Student: The target is a carrier domain-containing protein from Actinomycetes.

Target sequence: MTTIDTDEIQARVTSFIVDHLLGSESAGELDADSPLLEWGVLNSMNTARLLTFIREELHVSVPPTAITGRHFRSINTITSLVRSLLPTEVASA

Starting nanobody sequence: EVQLVESGGGLVQPGRSLTLSCAASGSISRRIYMGWYRQAPGKQRELVAAIIRSHFLRADSVKGRFTISRDNAKNSIYLQMNSLRPEDTALYYCARHDIYPSGDFYWGQGTQVTVSS

This is the structural model for those sequences.
């Protein structure tokens, strides 16, 4: 069983957000703590797309009770949520 | 299969500069995430800087000192490290994540950076 790496989770989430959810003309420094939900990047449609990505590519099903503004605020909080939903033998950070 | 070759590490005095290079083999026709990570002995690996499309990320500890850049024609990324400090001493790894096909993540073998008087 391969242990998924927190750095890899963050990189995959970042890649999806930049490549699929941000506009093609967007550019510049992106902070992993940037409040994407408050900026409107993670509207209801984009959050659903992100949940599909997490399920299909990261193999994590986010329970409805975890779909909250706190968990989906930023790249870092999304990464932490995904990590917390992995099996307990996963050791990262 | 993608291979990543880092170069540019070495021993330098505090306050000096280094440029790390990472050349990737294989196709770069897709949008890809590339980044620099570092791991000091006994410490957890941490992101230093990453670049994807027209965006980049940096660790707070290196803002103002390190700059990531990419040359798509050479399938390469660079890390310009200025004002080096002893706490920057680590093995620096290049990483690549191909968004398509899903899930491939590649690591280089690393290049050592040592900042010491």
């Amino acid at each position: 069983m391969t242990t998924i790496d927190t750095d890899e989770i963050q990189a995959r989430v970042t890649s999806f957000i930049v490549d699929h959810l941000l506009g093609s003309e967007s550019a510049g420094e992106l902070d992993a703590d940037s409040p994407l939900l408050e900026w409107g990047v993670l509207n209801s449609m984009n959050t659903a797309r992100l949940l599909t990505f997490i399920r299909e590519e990261l193999h994590v099903s986010v329970p409805p009770t975890a779909i909250t503004g706190r968990h989906f605020r930023s790249i870092n909080t999304i990464t932490s949520l995904v990590r917390s939903l992995l099996p307990t033998e996963v050791a990262s950070a | 299969e993608v291979q990543l070759v880092e170069s540019g590490g070495g021993l330098v005095q505090p306050g000096r500069s280094l440029t790390l290079s990472c050349a990737a083999s294989g196709s770069i026709s897709r949008r890809i995430y590339m980044g620099w990570y570092r791991q000091a002995p006994g410490k957890q690996r941490e992101l230093v800087a990453a670049i994807i499309r027209s965006h980049f990320l940096r660790a707070d500890s290196v803002k103002g000192r390190f700059t990531i850049s990419r040359d798509n024609a050479k399938n390469s990324i660079y890390l310009q490290m200025n004002s080096l400090r002893p706490e920057d001493t680590a093995l620096y790894y290049c990483a690549r994540h191909d968004i398509y096909p899903s899930g491939d993540f590649y690591w280089g073998q690393g290049t050592q950076v040592t900042v010491s008087s």

Tutor: Every structure and outcome here is a computer prediction, with nothing measured in a lab.

Student: The binder's His55 lies against target Val18, Leu22, Ser26 and Ala27, hydrogen bonding to Ser26 and the Gly28 backbone. Would His55 to Gln loosen its grip?

Tutor: Yes, the predicted grip loosens greatly, and no reliable pose emerges. Glutamine can hydrogen bond but may pack poorly here. The starting design remains our reference, the best so far.

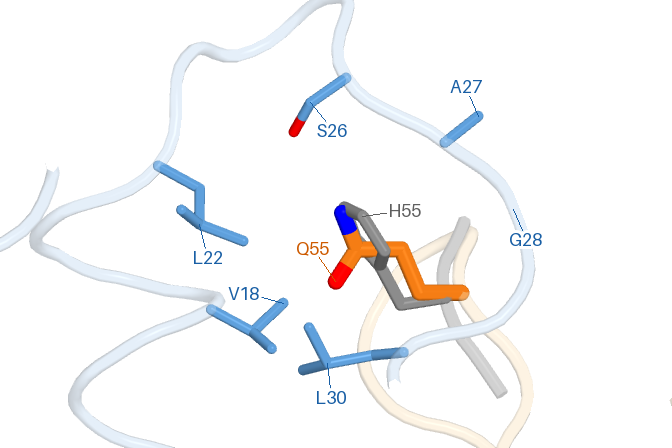
His55 to Gln, overlaid on the earlier pose, with the old side chain gray, the new one orange and target residues including Val18, Leu22 and Ser26 blue. These views use one predicted model apiece and draw its polar contacts as dashes; only those that persist from model to model count as bonds in the text.

Student: Binder Ile52 touches target Ser15 and Val18, binder Leu57 touches target Thr14 and Leu30, and the binder's Gly103 backbone hydrogen bonds to target Arg12. Is a variant with Ile52 to Arg, Leu57 to Ile and Gly103 to Glu worse than the reference?

Tutor: Yes, it is predicted to bind far worse. It cannot be placed confidently on the target, and the blame cannot be pinned on any one edit.

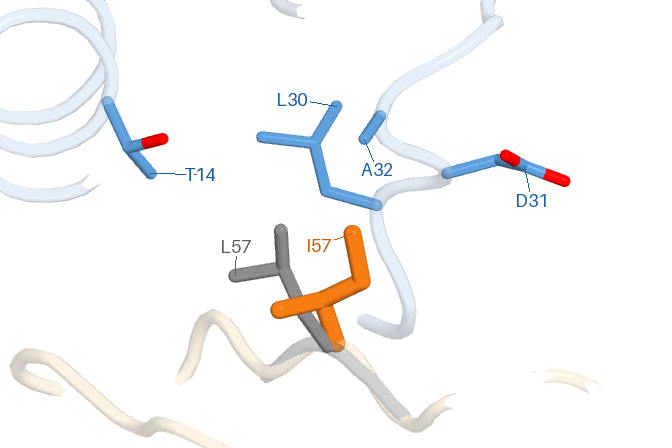
Leu57 to Ile, overlaid on the earlier pose, near target Thr14 and Leu30.

Student: Binder Phe105 rests on target Glu8 and Ala11. Does Phe105 to Ser, together with His55 to Val and Leu57 to Phe, gain affinity?

Tutor: Yes, predicted affinity improves, and this becomes the reference. Val55 meets target Val18, Ser26 and Leu30; Phe57 keeps leucine's partners and adds target Asp31 and Ile75; Ser105 retains Glu8. Binder Ile99 also trades target Asp19 for Phe16 and Phe53. Better hydrophobic packing is a plausible cause, though no edit is isolated.

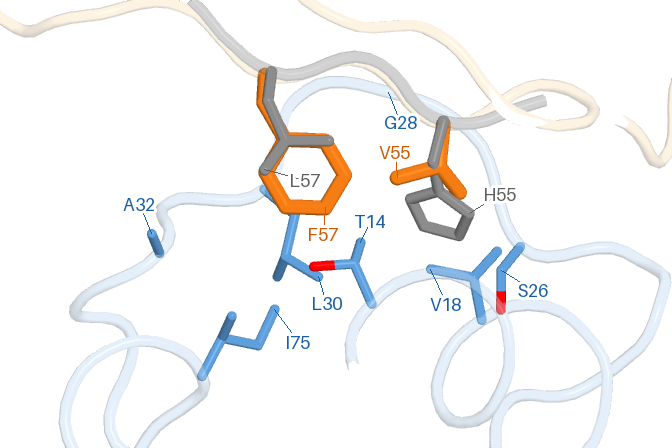
His55 to Val and Leu57 to Phe, with target Thr14, Val18, Leu30 and Ile75.

Student: With binder Val55 now against target Val18, Ser26 and Leu30, does Val55 to Tyr make the binder less sticky?

Tutor: Yes, less sticky in the prediction. Tyrosine keeps Val18 and Leu30 but exchanges Ser26 for target Leu22. The site probably suits a compact side chain better than a large ring.

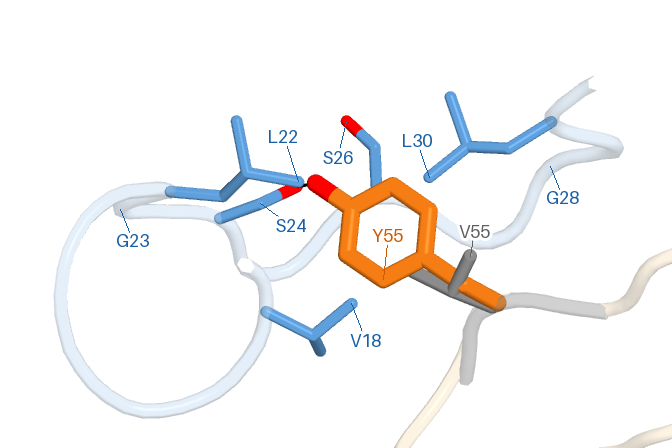
Val55 to Tyr among target Val18, Leu22, Ser26 and Leu30.

Student: Summarise the effect of pairing Val55 to Phe with Ile99 to Thr, where the isoleucine touches target Ser15, Phe16 and Phe53.

Tutor: Reduced binding is predicted. Phe55 adds target Leu22 and Ala27, while Thr99 touches target Arg12 and Ser15 but neither phenylalanine. Binder Tyr100 also leaves target Glu57. Either edit could be responsible, judging from this variant alone.

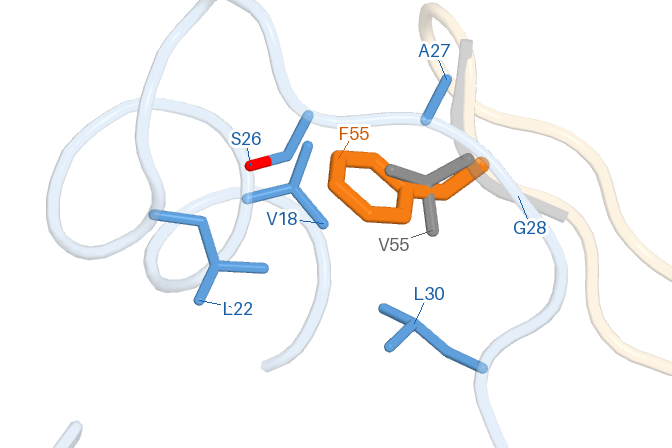
Val55 to Phe beside target Val18, Leu22, Ala27 and Leu30.

Student: Binder Ser54 touches target Ala27 and makes a backbone hydrogen bond with Gly28. What happens to affinity with Ser54 to Met?

Tutor: Computed affinity holds about steady, and the reference keeps serine. Methionine makes the same contacts, probably because a bond between backbones depends little on this side chain.

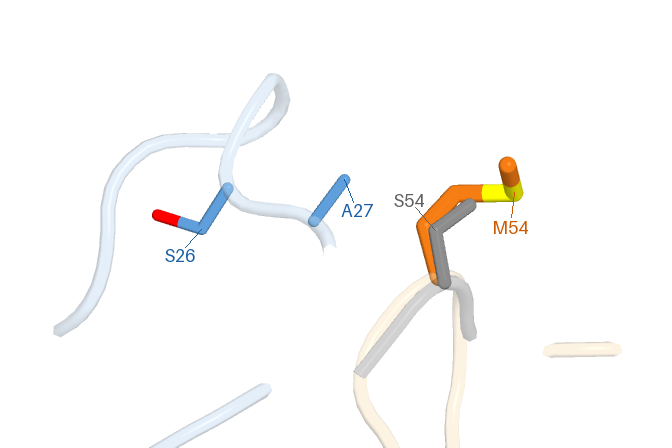
Ser54 to Met next to target Ser26 and Ala27.

Student: Binder Phe57 nestles against target Thr14, Leu30, Asp31 and Ile75. Would a Phe57 to Tyr variant lose grip?

Tutor: Yes, its modelled grip weakens sharply, leaving no trustworthy pose. Tyrosine adds only a hydroxyl, so this largely apolar site may lack either room or a hydrogen bonding partner for it.

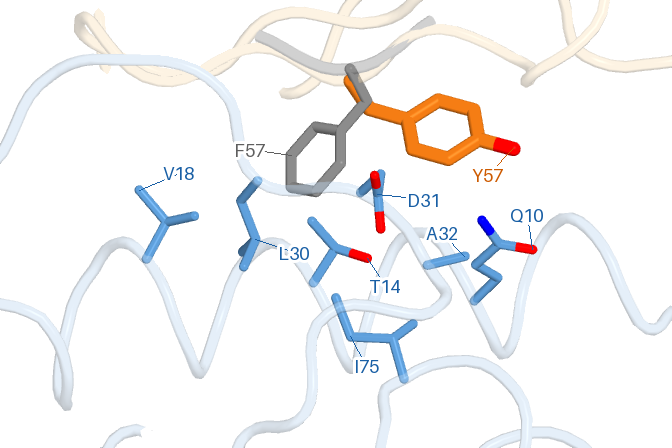
Phe57 to Tyr with target Gln10, Thr14, Leu30 and Ile75.

Student: Is Phe57 to Gly, at that same site, worse than the reference?

Tutor: Yes, far worse by prediction, again without a dependable pose. Glycine presumably leaves the patch around target Leu30 and Ile75 uncovered, and it may also make the binder's backbone too flexible.

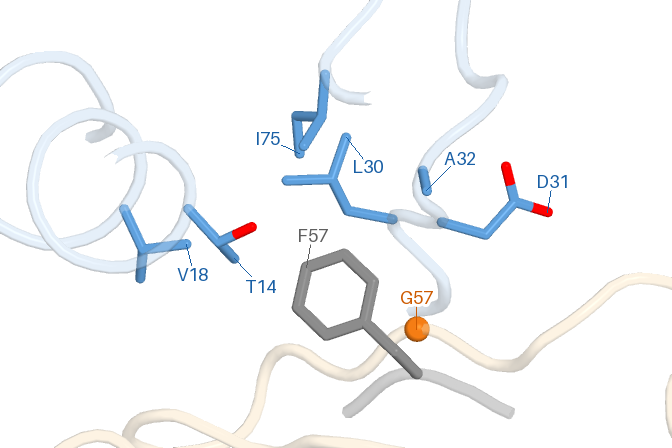
Phe57 to Gly with target Thr14, Leu30, Asp31 and Ile75.

Student: Back at the binder valine that touches target Val18, Ser26 and Leu30, is Val55 to Phe alone a gain in affinity?

Tutor: No, it greatly reduces predicted affinity. The ring again adds target Leu22 and Ala27, while binder Arg53 stops packing against target Asp19. Its bulk may disturb the neighboring fit, so more contact need not help. The loss is milder when Ile99 to Thr accompanies it, for reasons the contacts leave unclear.

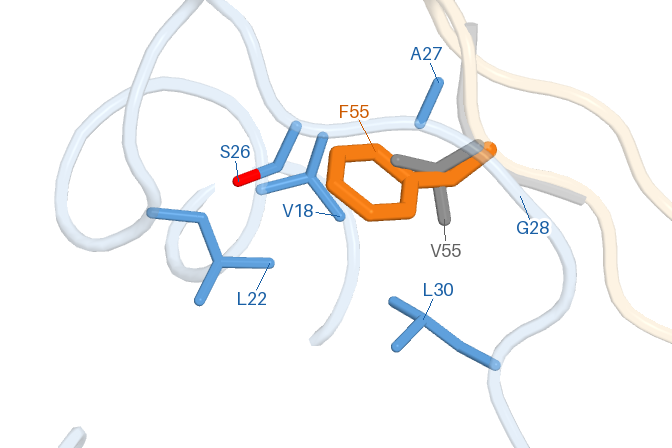
Val55 to Phe among target Val18, Leu22, Ser26, Ala27 and Leu30.

Student: Binder Tyr100 leans on target Phe53 and Glu57. With Tyr100 to Trp, does the binder become less sticky?

Tutor: No, it is expected to be about equally sticky, and tyrosine stays. Tryptophan keeps Glu57 but loses Phe53, which suggests some latitude in how a ring sits here.

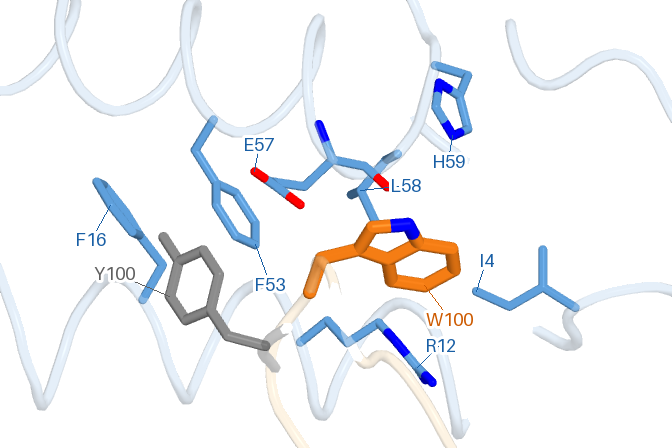
Tyr100 to Trp near target Phe16, Phe53 and Glu57.

Student: Binder Phe56 pairs its backbone with target Gly28 and Leu30 and lies over Gly28 and Glu29. Sum up what Phe56 to Thr does to binding.

Tutor: Greatly reduced binding, as modelled. The backbone hydrogen bonds survive, but the packing over Gly28 and Glu29 disappears, and binder Val55 loses target Leu30. The ring seems to hold this target loop in a way backbone pairing alone cannot.

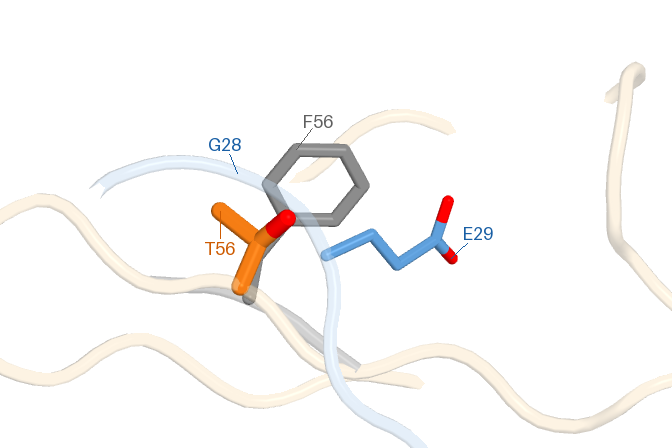
Phe56 to Thr beside target Gly28 and Glu29.

Student: Binder Arg30, in CDR1, has no lasting contact with the target. What happens to affinity when Arg30 to Asp is introduced?

Tutor: Predicted affinity rises, making this the reference. Asp30 has no lasting contact either. Elsewhere, binder Ile99 swaps target Phe16 for Arg12, and binder Ser105 and Trp107 gain hydrogen bonds to target Arg12 and Glu8, respectively. The effect may be indirect, since no contact at the edited position explains it.

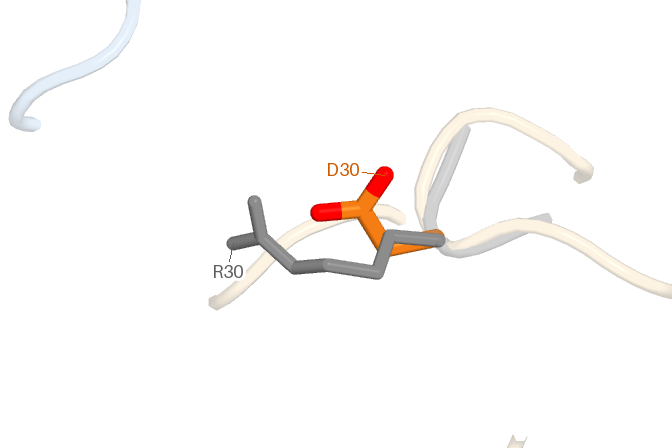
Arg30 to Asp, with no target residue near enough to draw.

Student: Binder Tyr33 sits on target Ala11 and Thr14, and binder Phe57 shares Thr14. Would Tyr33 to Trp with Phe57 to Thr loosen the grip?

Tutor: Yes, the computed grip is far looser, and no convincing pose is found. Losing the Phe57 ring could be enough, as the glycine variant suggests, but the bulkier tryptophan may contribute.

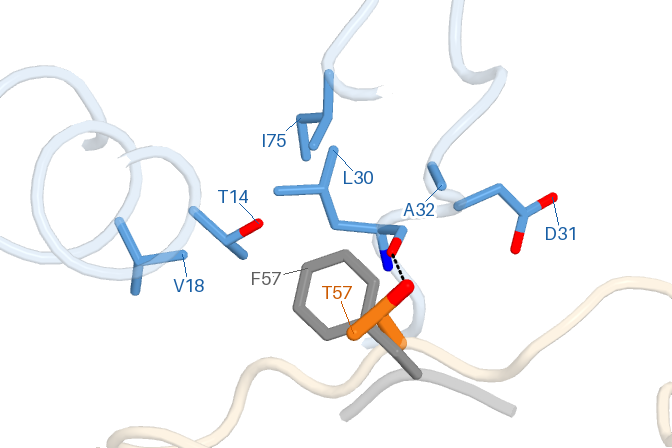
Phe57 to Thr with target Thr14, Leu30 and Ile75.

Student: Binder Arg58 forms a salt bridge with target Glu29, and binder Gly103 still bonds to target Arg12. Is combining Tyr33 to Phe, Arg58 to Tyr and Gly103 to Leu worse than the reference?

Tutor: Yes, predicted binding is much worse, and the pose is uncertain. Tyrosine cannot make that salt bridge, leucine may restrict a loop that needs glycine, and phenylalanine lacks Tyr33's hydroxyl. These possibilities cannot be separated here.

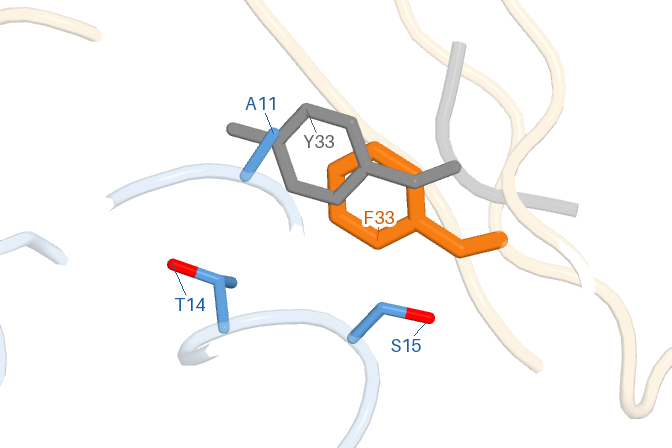
Tyr33 to Phe near target Ala11, Thr14 and Ser15.

Student: Binder Asp98 and Asp104 only graze target Arg12. Do Asp98 to Gln and Asp104 to Tyr together gain affinity?

Tutor: Yes, modelled affinity improves, and both enter the reference. The new residues still just brush Arg12, while binder Ile99 regains target Phe16. Shedding negative charge may help against this acid-rich target, although neither edit can be credited alone.

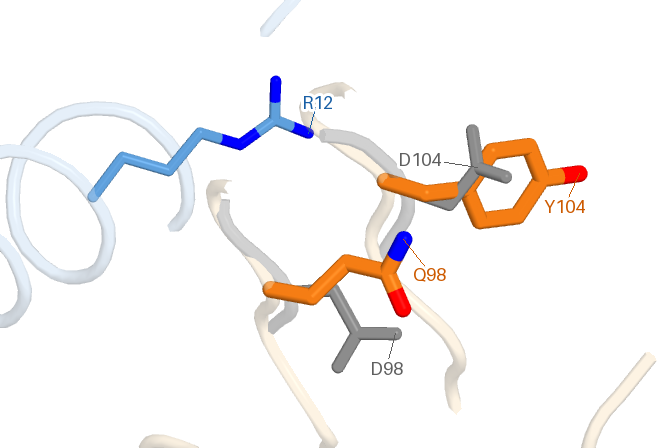
Asp98 to Gln and Asp104 to Tyr, with target Arg12.

Student: Binder Tyr33 still covers target Ala11 and Thr14. Does Tyr33 to Gln leave the binder less sticky?

Tutor: Yes, much less sticky, according to the prediction. Glutamine touches Ala11 and hydrogen bonds to its backbone but gives up Thr14. Binder His97 also loses target Glu8, and binder Ser105 its bond to target Arg12. The new hydrogen bond apparently cannot replace a broad ring against the helix.

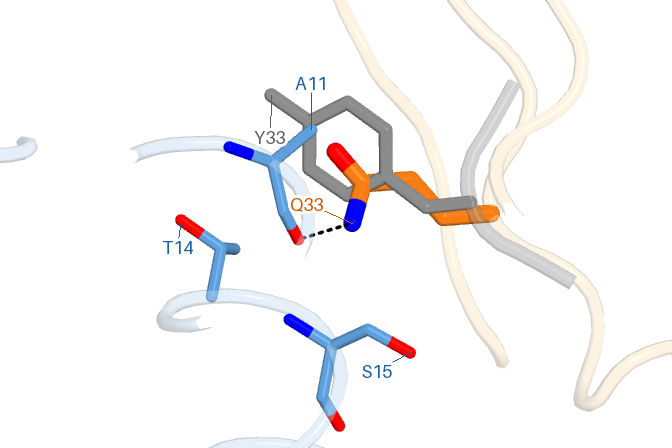
Tyr33 to Gln beside target Ala11, Thr14 and Ser15.

Student: Binder Ile52 contacts target Ser15 and Val18, and binder Ser54 contacts target Ala27 and Gly28. Summarise the consequence of Ile52 to Val with Ser54 to Tyr.

Tutor: Weaker binding is expected. Tyr54 preserves serine's contacts, but Val52 loses Ser15, and binder Tyr100 comes away from target Phe53 and Glu57. Since position 54 tolerates methionine, the shorter valine is a reasonable suspect, though unproven.

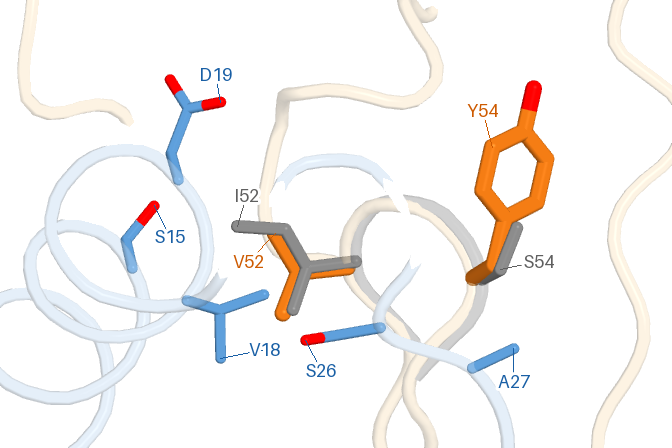
Ile52 to Val and Ser54 to Tyr, with target Ser15, Val18 and Ala27.

Student: Binder Tyr104 skims target Arg12, while binder Ser105 hydrogen bonds to it and touches target Glu8. What happens to affinity with Tyr104 to Gln and Ser105 to Lys?

Tutor: Predicted affinity falls steeply, and the binder shifts position. Gln104 has no stable contact. Lys105 forms a salt bridge with target Asp5, which loses its bridge to binder Arg45. Binder Tyr33 slips off target Thr14, and binder Arg31 stops packing on target Asp19. Lysine may pull the binder out of register, but its effect is not isolated.

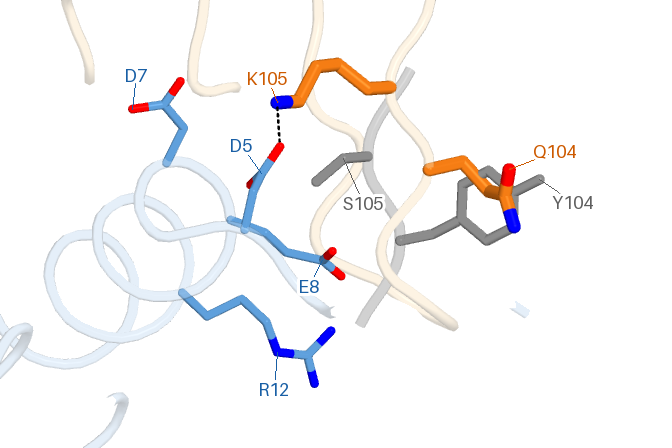
Tyr104 to Gln and Ser105 to Lys, with target Asp5, Asp7, Glu8 and Arg12.

Student: Which design comes out best overall?

Tutor: The one carrying Arg30 to Asp, His55 to Val, Leu57 to Phe, Asp98 to Gln, Asp104 to Tyr and Phe105 to Ser. It is predicted to bind far better than the start, with a confidently modelled interface.

Final sequence: EVQLVESGGGLVQPGRSLTLSCAASGSISDRIYMGWYRQAPGKQRELVAAIIRSVFFRADSVKGRFTISRDNAKNSIYLQMNSLRPEDTALYYCARHQIYPSGYSYWGQGTQVTVSS

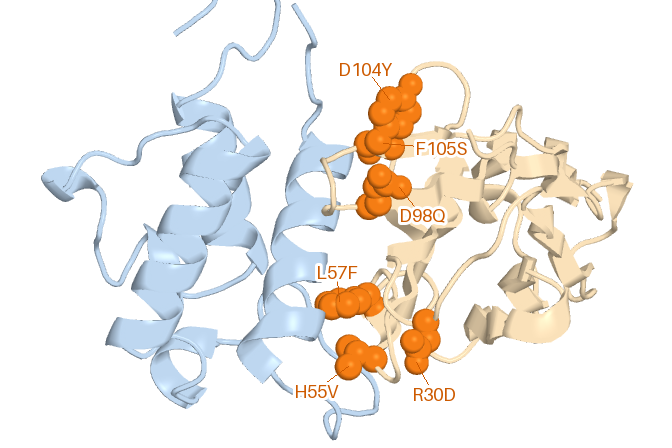
The whole final complex, with the target pale blue, the binder pale orange and side chains that differ from the start as orange spheres.

Student: What does this target want from a binder?

Tutor: The predictions favor a closely fitted CDR2 whose backbone pairs with the target loop at Gly28 and Leu30. On the binder, that means compact, apolar Val55 against target Val18 and Leu30, an aromatic Phe56 over target Gly28 and Glu29, and Phe57 reaching target Thr14, Leu30 and Ile75. They also favor the ring of binder Tyr33 on the target helix at Ala11 and Thr14.

The best design keeps hydrophobic Ile52 and Ile99, and its Arg31, Arg45, Arg53, Arg58 and Lys63 form salt bridges with the target's acidic residues, though none of these is tested alone. A small Ser105 and neutral residues at binder positions 98 and 104 are favored within combined edits, and binder Asp30 seems to help indirectly. Binder positions 54 and 100 tolerate methionine and tryptophan, respectively.

The predictions argue against glutamine or large rings at binder position 55, threonine at 56, tyrosine or glycine at 57, and glutamine at 33. They favor preserving snug packing over adding a hydrogen bond or salt bridge at its expense.